The target is an ApeI dehydratase-like domain-containing protein from Desulfobulbaceae.

Target sequence: MTLRHTVSSLATNMVGKICIPEDSPWFNGHFPDEPIFPGIAQIELACDLIADELQVPLQLIRLSRVKFKKIVRPGEILDIRATCGNKENSYTFTIMSEGRETCSGMIILQPSTTTSQSP

Starting nanobody binder, numbered sequentially along the chain: QVQLQESGGGLVQPGGSLTLSCAASGYTRSILLMGWFRQAPGKENEGVAAIFGFTGFATYADSVKGRFTISRDNAKDTVYLRMNSLKPEDTAIYYCASLNRSTEEVVGPDYWGQGTQVTVSS

Predicted starting complex, target first:
């Protein structure tokens, strides 16, 4: 039996834990203002979790119903969960830190067209 | 296990333009974020611009906003830094860098290119 069968039955939960170090040069305040982990970076982590689970190239098509509920700083441990949504290529995600939701929403990630059409 | 190769540096007059490129190779799926840092003589390394892989959101240092534009070609795993209206204070070694995922709970190591010199000479 090939691995393609297992891909069609992908888990209802994709989970990961990620922490951006406090001394990260990306989020330590070098780019202006206070050292915060921006909401857009949280969305990026959710996309990365899904792409890592599926092991295929994906591209972000749409975001919807995104909510940011807690400011996240470098050093916090983020628990990321995603599940397949009702529509093809649709996923819902929730990010938790210290038992509180920081971000949630819905993502449409489409397999990238792998058009490396070699001769 | 990511290699970054910069190109496009050089000498330019004040007010001129340059475009830097950075091509990533190796296990590029681990890349969360790519961007540029610079180090001028006698100064600390500073962030210049960064761009996210999925969202395409870009961030910039205040000193370059409105003059520099970062973009990413995901098909080629390459980022570009278009630098317009260059000033002598933009003179520095520019390093491409990536923020990567690790198998640990902490996001993995940053990878750095070897740097490319940009000189803005009056």
């Amino acid at each position: 039996m090939t691995l393609r069968h297992t891909v069609s039955s992908l888990a209802t939960n994709m989970v990961g834990k990620i922490c951006i170090p406090e001394d990260s040069p990306w989020f330590n305040g070098h780019f202006p203002d206070e050292p915060i982990f921006p909401g857009i970076a949280q969305i990026e982590l959710a996309c990365d979790l899904i792409a890592d689970e599926l092991q295929v190239p994906l591209q972000l098509i749409r975001l919807s119903r995104v909510k940011f509920k807690k400011i996240v700083r470098p050093g916090e441990i983020l628990d990321i969960r995603a599940t397949c949504g009702n529509k093809e290529n649709s996923y819902t995600f929730t990010i938790m830190s210290e038992g509180r939701e920081t971000c949630s929403g819905m993502i449409i990630l489409q397999p990238s067209t792998t058009t490396s059409q070699s001769p | 296990q990511v290699q970054l190769q910069e190109s496009g540096g050089g000498l330019v007059q004040p007010g001129g333009s340059l475009t830097l490129s950075c091509a990533a190779s190796g296990y590029t799926r681990s890349i969360l974020l790519m961007g540029w840092f610079r180090q001028a003589p006698g100064k600390e390394n500073e962030g210049v611009a960064a761009i996210f892989g999925f969202t395409g959101f870009a961030t910039y240092a205040d000193s370059v906003k409105g003059r520099f534009t970062i973009s990413r070609d995901n098909a080629k795993d390459t980022v570009y830094l278009r630098m317009n209206s260059l000033k002598p204070e933009d003179t520095a070694i520019y390093y491409c860098a990536s923020l990567n995922r690790s198998t640990e709970e902490v996001v993995g190591p940053d990878y750095w290119g070897q740097g490319t010199q940009v000189t803005v000479s009056s």

All structures and outcomes here were computed rather than measured, with each change judged by its predicted effect on the interface.

The first mutant carried Phe54→Ile in the binder's CDR2. Phe54 had rested against the target's Glu44, Cys47, Asp48, Ala51, Leu58 and Leu109, its backbone hydrogen-bonded to Glu44. Relative to the starting design, predicted binding improved, and this mutant became the current lead. The binder shifted, and Ile54 gave up Ala51, Leu58 and Leu109 but gained Gln59 and a backbone hydrogen bond with Leu60. The smaller side chain probably let the two backbones meet.

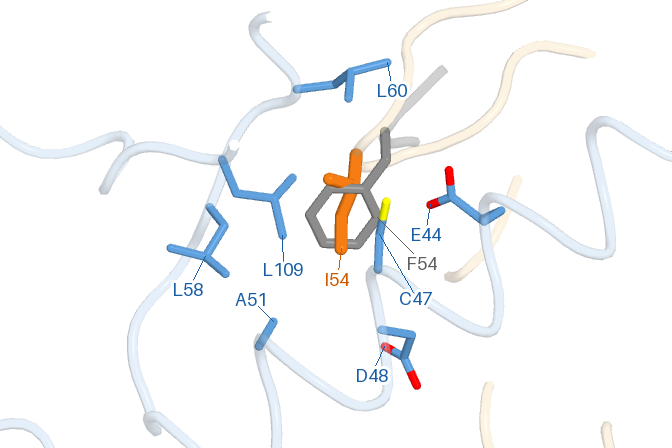
Phe54→Ile near the target's Glu44, Cys47, Asp48 and Leu60, with the old side chain gray, the new one orange and target residues blue. Dashes in these pictures mark polar contacts in a single prediction; the text follows the consensus of the predictions, so the two can differ.

Next came Ser30→Gly in CDR1 and Gly108→Ala in CDR3, where neither original residue had steadily touched the target. The binder was predicted to hold on more tightly than the current lead, and both changes were kept. Gly30 made no steady contact, but Ala108 met the target's Ile18 and formed a backbone hydrogen bond with Cys19, as did the binder's Val106. Alanine may have steadied the loop, although it was not tested alone.

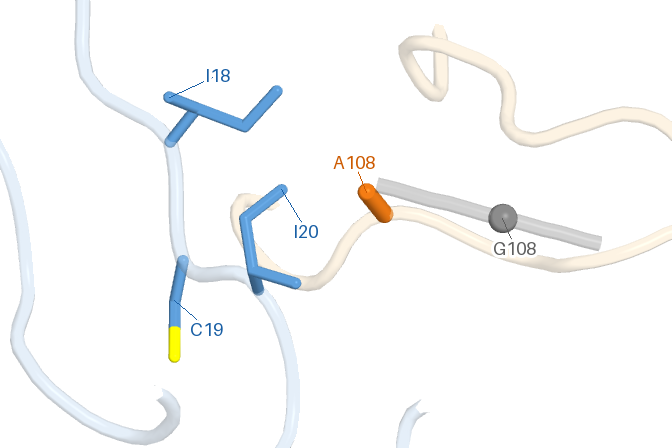
Gly108→Ala beside the target's Ile18, Cys19 and Ile20.

Ser98→Tyr and Arg101→Gly were paired in CDR3. Ser98 had only grazed the target's Trp26, while Arg101 had formed salt bridges with Asp48 and Asp52. Of the current lead and this mutant, the better predicted binder was the lead. Tyr98 still only brushed Trp26, and Gly101 could not replace the salt bridges. Losing a positive charge beside two acidic residues was the likelier cause, though the changes were not separated.

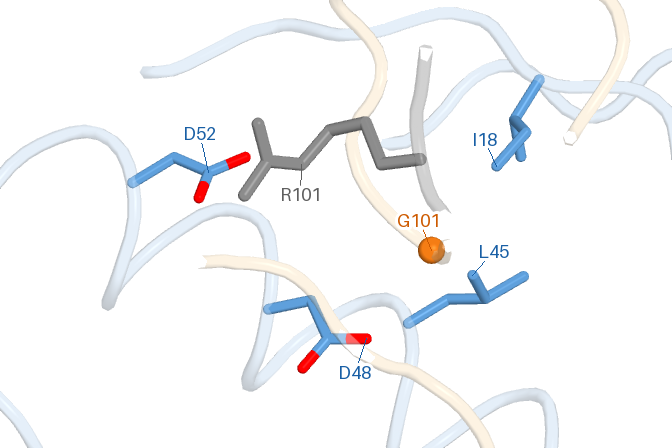
Arg101→Gly near the target's Ile18, Leu45, Asp48 and Asp52.

Leu32→Gln in CDR1 came with Asp110→Leu in CDR3. Leu32 had lain against the target's Leu45 and Asp48, and Asp110 had touched Pro25 and hydrogen-bonded to Trp26. Adding these changes was expected to weaken binding, so they were dropped. Gln32 gained a hydrogen bond to Asp48, while Leu110 touched Trp26 but could not hydrogen-bond to it. That lost bond, or a polar group beside the hydrophobic Leu45, could have been responsible.

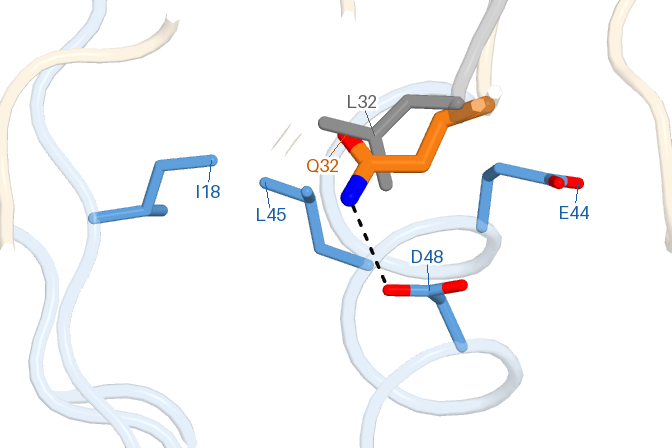
Leu32→Gln near the target's Glu44, Leu45 and Asp48.

Ala50→Phe and Phe57→Trp enlarged two CDR2 side chains. Ala50 had touched the target's Trp26 and Phe31, and Phe57 had touched Ile40. With both introduced, the modelled complex was about as tight as before, and the current lead stayed. Phe50 contacted only Trp26, and Trp57 still lay on Ile40. The larger rings found no new partners, which may be why they brought no gain.

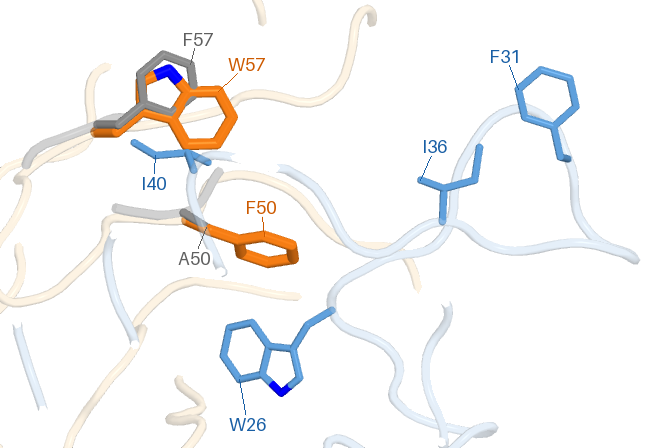
Ala50→Phe and Phe57→Trp among the target's Trp26, Phe31, Ile36 and Ile40.

Asp110→Asn removed the charge from the binder residue that touched the target's Pro25 and hydrogen-bonded to Trp26. Predicted binding was essentially unchanged from the current lead, which was retained. Asn110 preserved both interactions. An amide oxygen can accept a hydrogen bond from tryptophan much as a carboxylate can, so the charge itself appeared dispensable.

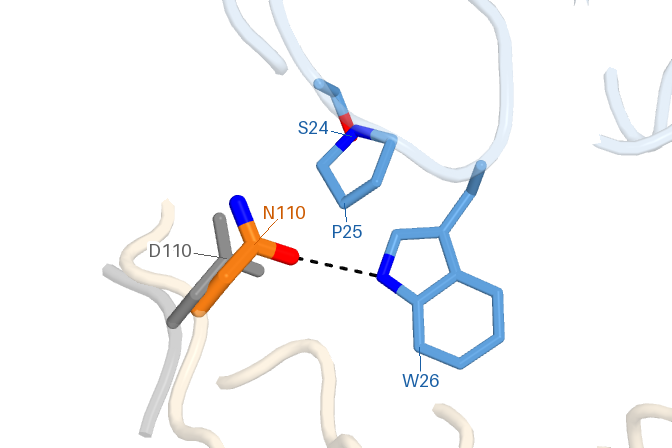
Asp110→Asn beside the target's Ser24, Pro25 and Trp26.

Gly53→Ile in CDR2 was combined with Ser98→Asp in CDR3. Gly53 had made a backbone hydrogen bond to the target's Glu44, and Ser98 had lightly touched Trp26. The mutant was predicted to hold on far more loosely than the current lead and was discarded. Ile53 kept its bond and Asp98 had no steady contact, but the binder moved, losing contacts with the target's Pro25, Trp26 and Phe31. Either the added bulk or a poorly accommodated charge might have distorted the loops.

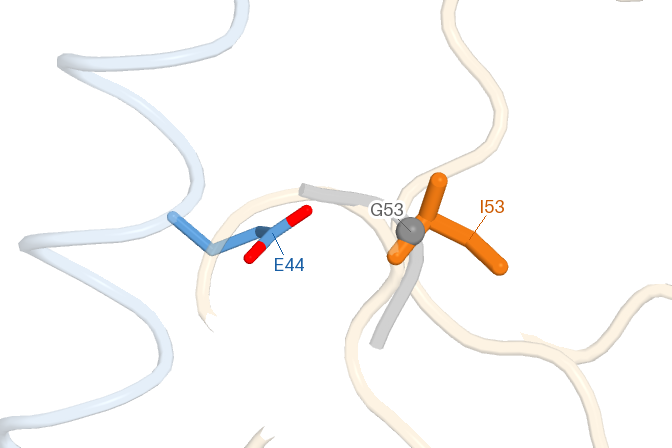
Gly53→Ile next to the target's Glu44.

Phe57→Leu replaced the CDR2 ring that leaned on the target's Ile40. Neither the mutant nor the current lead was clearly the better predicted binder, so Phe57 remained. Leu57 reached Ile40 too. With phenylalanine, tryptophan and leucine all making this contact, the position seemed to accept hydrophobic side chains of varied shape.

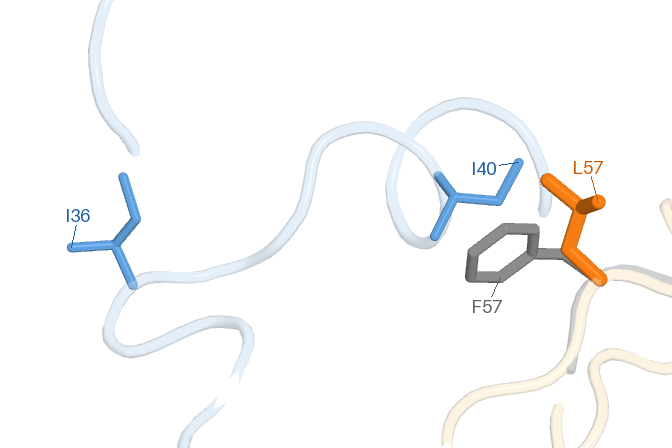
Phe57→Leu near the target's Ile36 and Ile40.

Phe52→Ser altered another CDR2 ring, which had sat against the target's Ile40, Ala41 and Glu44. The change was expected to make binding weaker than the current lead's and was not kept. Ser52 reached only Glu44, and the binder's Thr55 also lost touch with Ile40. A small polar side chain probably left this hydrophobic face of the helix uncovered.

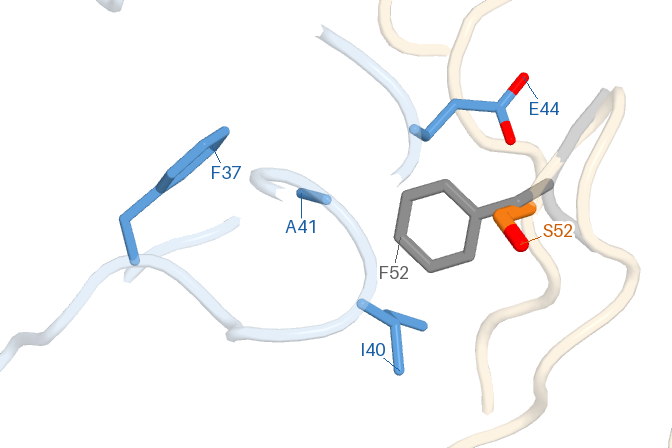
Phe52→Ser among the target's Phe37, Ile40, Ala41 and Glu44.

Gly53→Ser in CDR2 arrived with Pro109→Lys in CDR3. Gly53 had offered its backbone hydrogen bond to the target's Glu44, and Pro109 had no steady contact. With these changes the modelled complex was tighter, and the mutant became the current lead. Neither new side chain added a contact. However, the binder's Ile54 regained its backbone bond with Leu60, which had lapsed, while Arg101 reached Ile18 and Val107 reached Cys19. The benefit was probably indirect, through loop shape, and could not be assigned to either change.

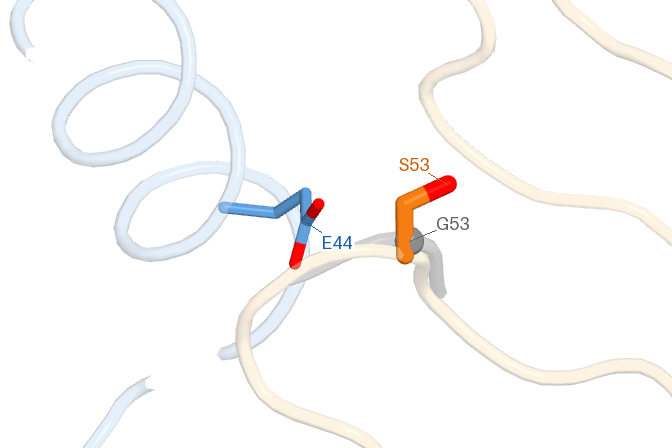
Gly53→Ser next to the target's Glu44.

Ala108→Val enlarged the CDR3 residue that touched the target's Ile18 and paired its backbone with Cys19. Relative to the current lead, predicted binding stayed about the same, and Ala108 was retained. Val108 kept both interactions and reached Ile20, but the binder's Leu99 lost Ile20 and Val106 lost Ile18. The extra bulk seemed merely to redistribute contacts.

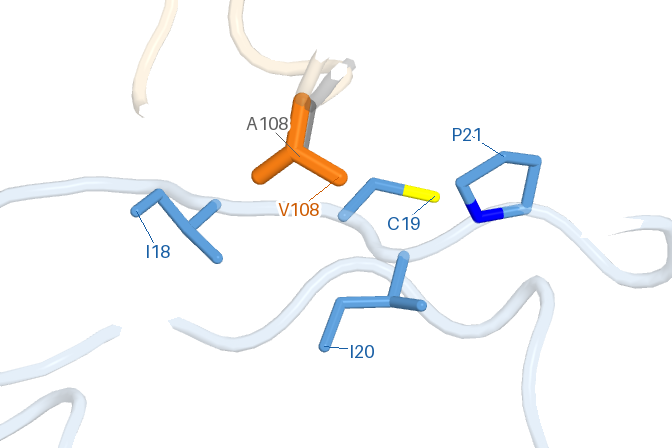
Ala108→Val along the target's Ile18, Cys19, Ile20 and Pro21.

Arg29→Pro in CDR1 replaced a residue that had formed a salt bridge with the target's Asp52 and a hydrogen bond with Gln55. The binder was predicted to hold on about as tightly as the current lead, which stayed in place. Pro29 lost both interactions and only skimmed Asp48. Those bonds apparently contributed little, perhaps because the binder's Arg101 already paired with Asp52.

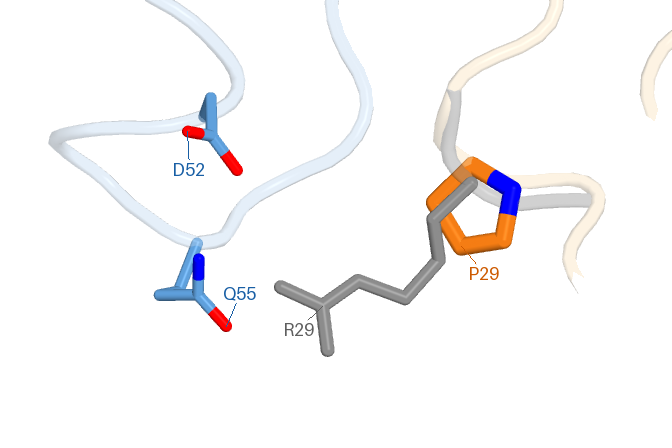
Arg29→Pro near the target's Asp52 and Gln55.

Phe52→Asp and Ile54→Ser were made together in CDR2. Phe52 had covered the target's Ile40, Ala41 and Glu44, while Ile54 had touched Cys47 and Gln59 and made backbone bonds to Glu44 and Leu60. The current lead was by far the better predicted binder and was kept. The mutant could not be placed reliably on the target, so its contacts were unknown. Removing two hydrophobic side chains while putting a negative charge near Glu44 plausibly undid this part of the interface.

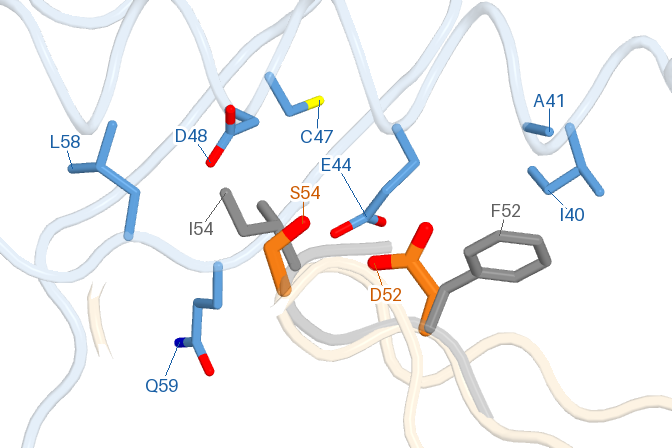
Phe52→Asp and Ile54→Ser, laid onto the current lead's pose, near the target's Ile40, Ala41, Glu44, Cys47 and Gln59.

Leu33→Met in CDR1 accompanied Ser53→Ile in CDR2. Leu33 had rested on the target's Trp26, and Ser53 had bonded to Glu44 through its backbone. Adding them was expected to make little difference to binding, and neither was carried forward. Both new residues preserved those interactions. Isoleucine's acceptability at position 53 here suggested that Ser98→Asp had caused the earlier large loss, although the surrounding sequence differed.

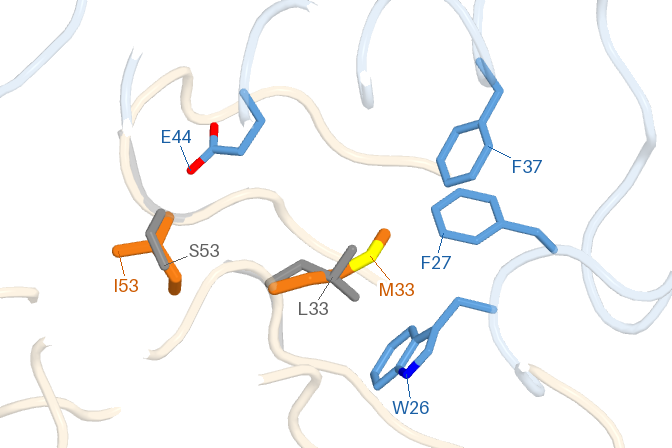
Leu33→Met and Ser53→Ile near the target's Trp26, Phe27, Phe37 and Glu44.

Ile54→Phe restored the original CDR2 residue, replacing one that touched the target's Cys47 and Gln59 and made backbone bonds to Glu44 and Leu60. With it introduced, the modelled complex was weaker, so the current lead stood. Phe54 again spread over Ala51, Leu58 and Leu109 but lacked the Leu60 bond. As in the first mutant, backbone pairing seemed to matter more than broad side-chain contact.

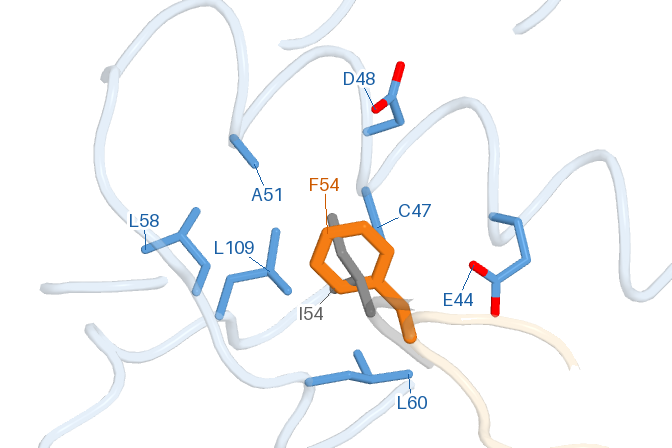
Ile54→Phe among the target's Glu44, Cys47, Ala51, Leu58, Leu60 and Leu109.

Ser53→Ala in CDR2 was tried with Ala108→Arg in CDR3. Ser53 had made a backbone bond to the target's Glu44, and Ala108 had touched Ile18 and paired with Cys19. Predicted binding deteriorated relative to the current lead, and both changes were dropped. Those interactions survived, and Arg108 even added Ile20 and a salt bridge with Asp48, but the binder's Thr55, Arg101 and Val107 each lost a contact. The long arginine may have crowded its neighbors, though Ala53 could not be ruled out.

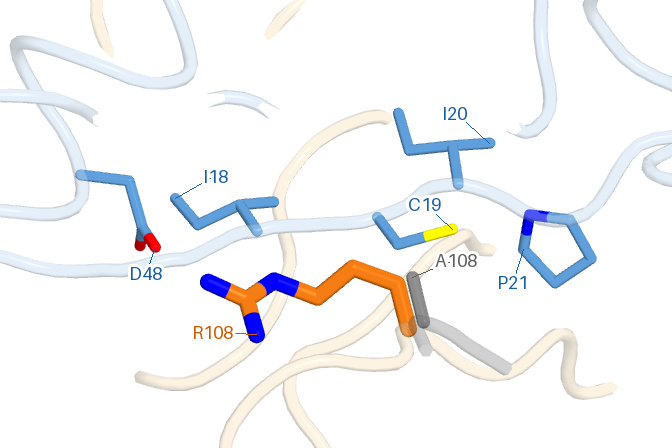
Ala108→Arg near the target's Ile18, Cys19, Ile20 and Asp48.

Ser53→Gly and Ile54→Phe returned CDR2 to its starting sequence. Both outgoing residues had made backbone bonds to the target's Glu44, and Ile54 had also engaged Cys47, Gln59 and Leu60. The mutant was predicted to hold on more loosely than the current lead and was set aside. The Glu44 bonds remained, but the Leu60 bond vanished and the binder's Thr55 lost contact with Ile43. Ile54→Phe alone had given a similar result, so glycine did not need to be blamed.

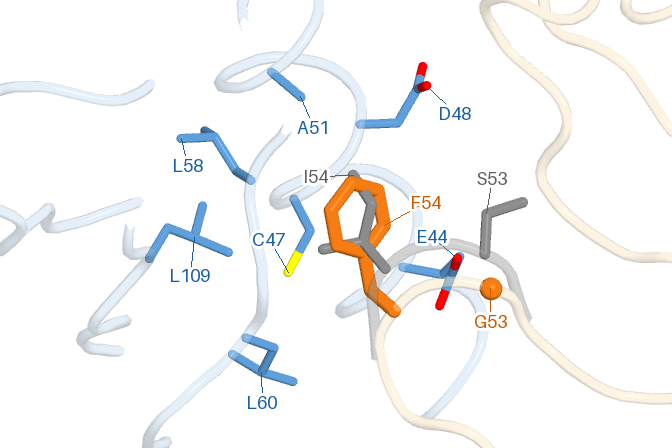
Ser53→Gly and Ile54→Phe near the target's Glu44, Cys47, Leu58 and Leu60.

Leu33→Phe in CDR1 was joined by Thr55→Arg in CDR2. Leu33 had touched the target's Trp26, while Thr55 had nestled among Ile40, Ile43, Glu44 and Leu60, hydrogen-bonding to Glu44 through both backbone and side chain. The current lead was much the better predicted binder and was retained. Phe33 added Phe27 and Ala41, but Arg55 made only glancing contacts and lost both bonds, and the binder's Ile54 came away from Leu60. Arginine was probably too long for threonine's niche, although Phe33 may have contributed.

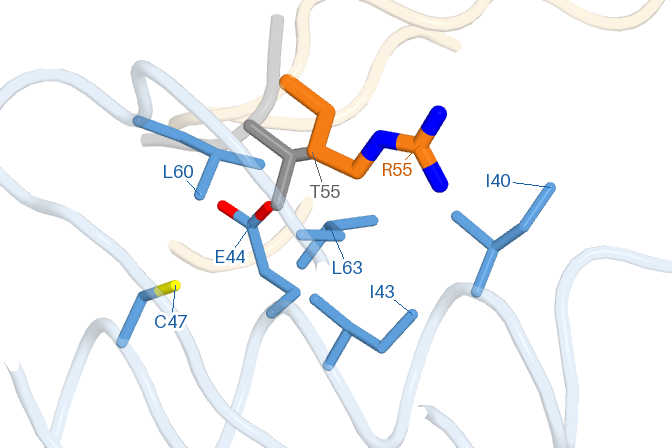
Thr55→Arg near the target's Ile40, Ile43, Glu44, Leu60 and Leu63.

The best design overall carried Ser30→Gly, Gly53→Ser, Phe54→Ile, Gly108→Ala and Pro109→Lys. It had a confidently modelled interface and was predicted to bind far better than the starting nanobody.

Final sequence: QVQLQESGGGLVQPGGSLTLSCAASGYTRGILLMGWFRQAPGKENEGVAAIFSITGFATYADSVKGRFTISRDNAKDTVYLRMNSLKPEDTAIYYCASLNRSTEEVVAKDYWGQGTQVTVSS

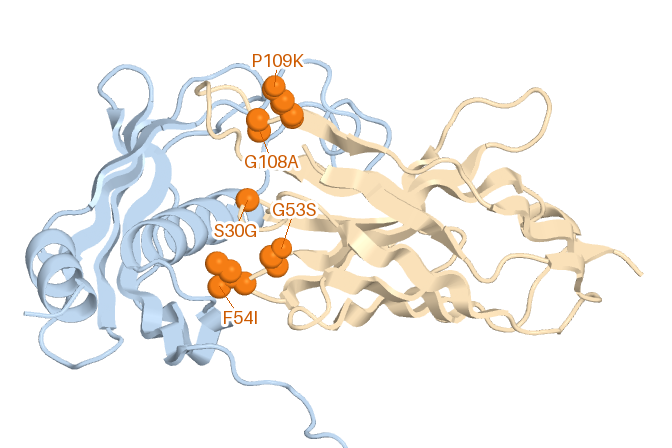
The whole final complex, with the target pale blue, the binder pale orange and the side chains that differ from the start shown as orange spheres.

Against this target, the predictions favored a CDR2 fitted closely to the helix around Glu44. That meant a large hydrophobic residue at binder position 52, isoleucine rather than phenylalanine at 54 to allow backbone pairing with the target's Leu60, and probably a compact hydrogen-bonding threonine at 55. In CDR3, they favored backbone pairing with the target's Cys19, alanine or valine at binder position 108, and apparently Arg101 facing the target's Asp48 and Asp52. The target's Trp26 was best served by hydrophobic neighbors such as the binder's Leu33 and Leu99, with a hydrogen-bond acceptor, aspartate or asparagine, at 110. Binder positions 29, 53 and 57 were more forgiving.

The clearest things to avoid, by these predictions, were serine at binder position 52 and phenylalanine at 54. Aspartate at 52 or 98, serine at 54, glycine at 101, leucine at 110 and arginine at 55 or 108 were also suspect, though each was tested only alongside another change.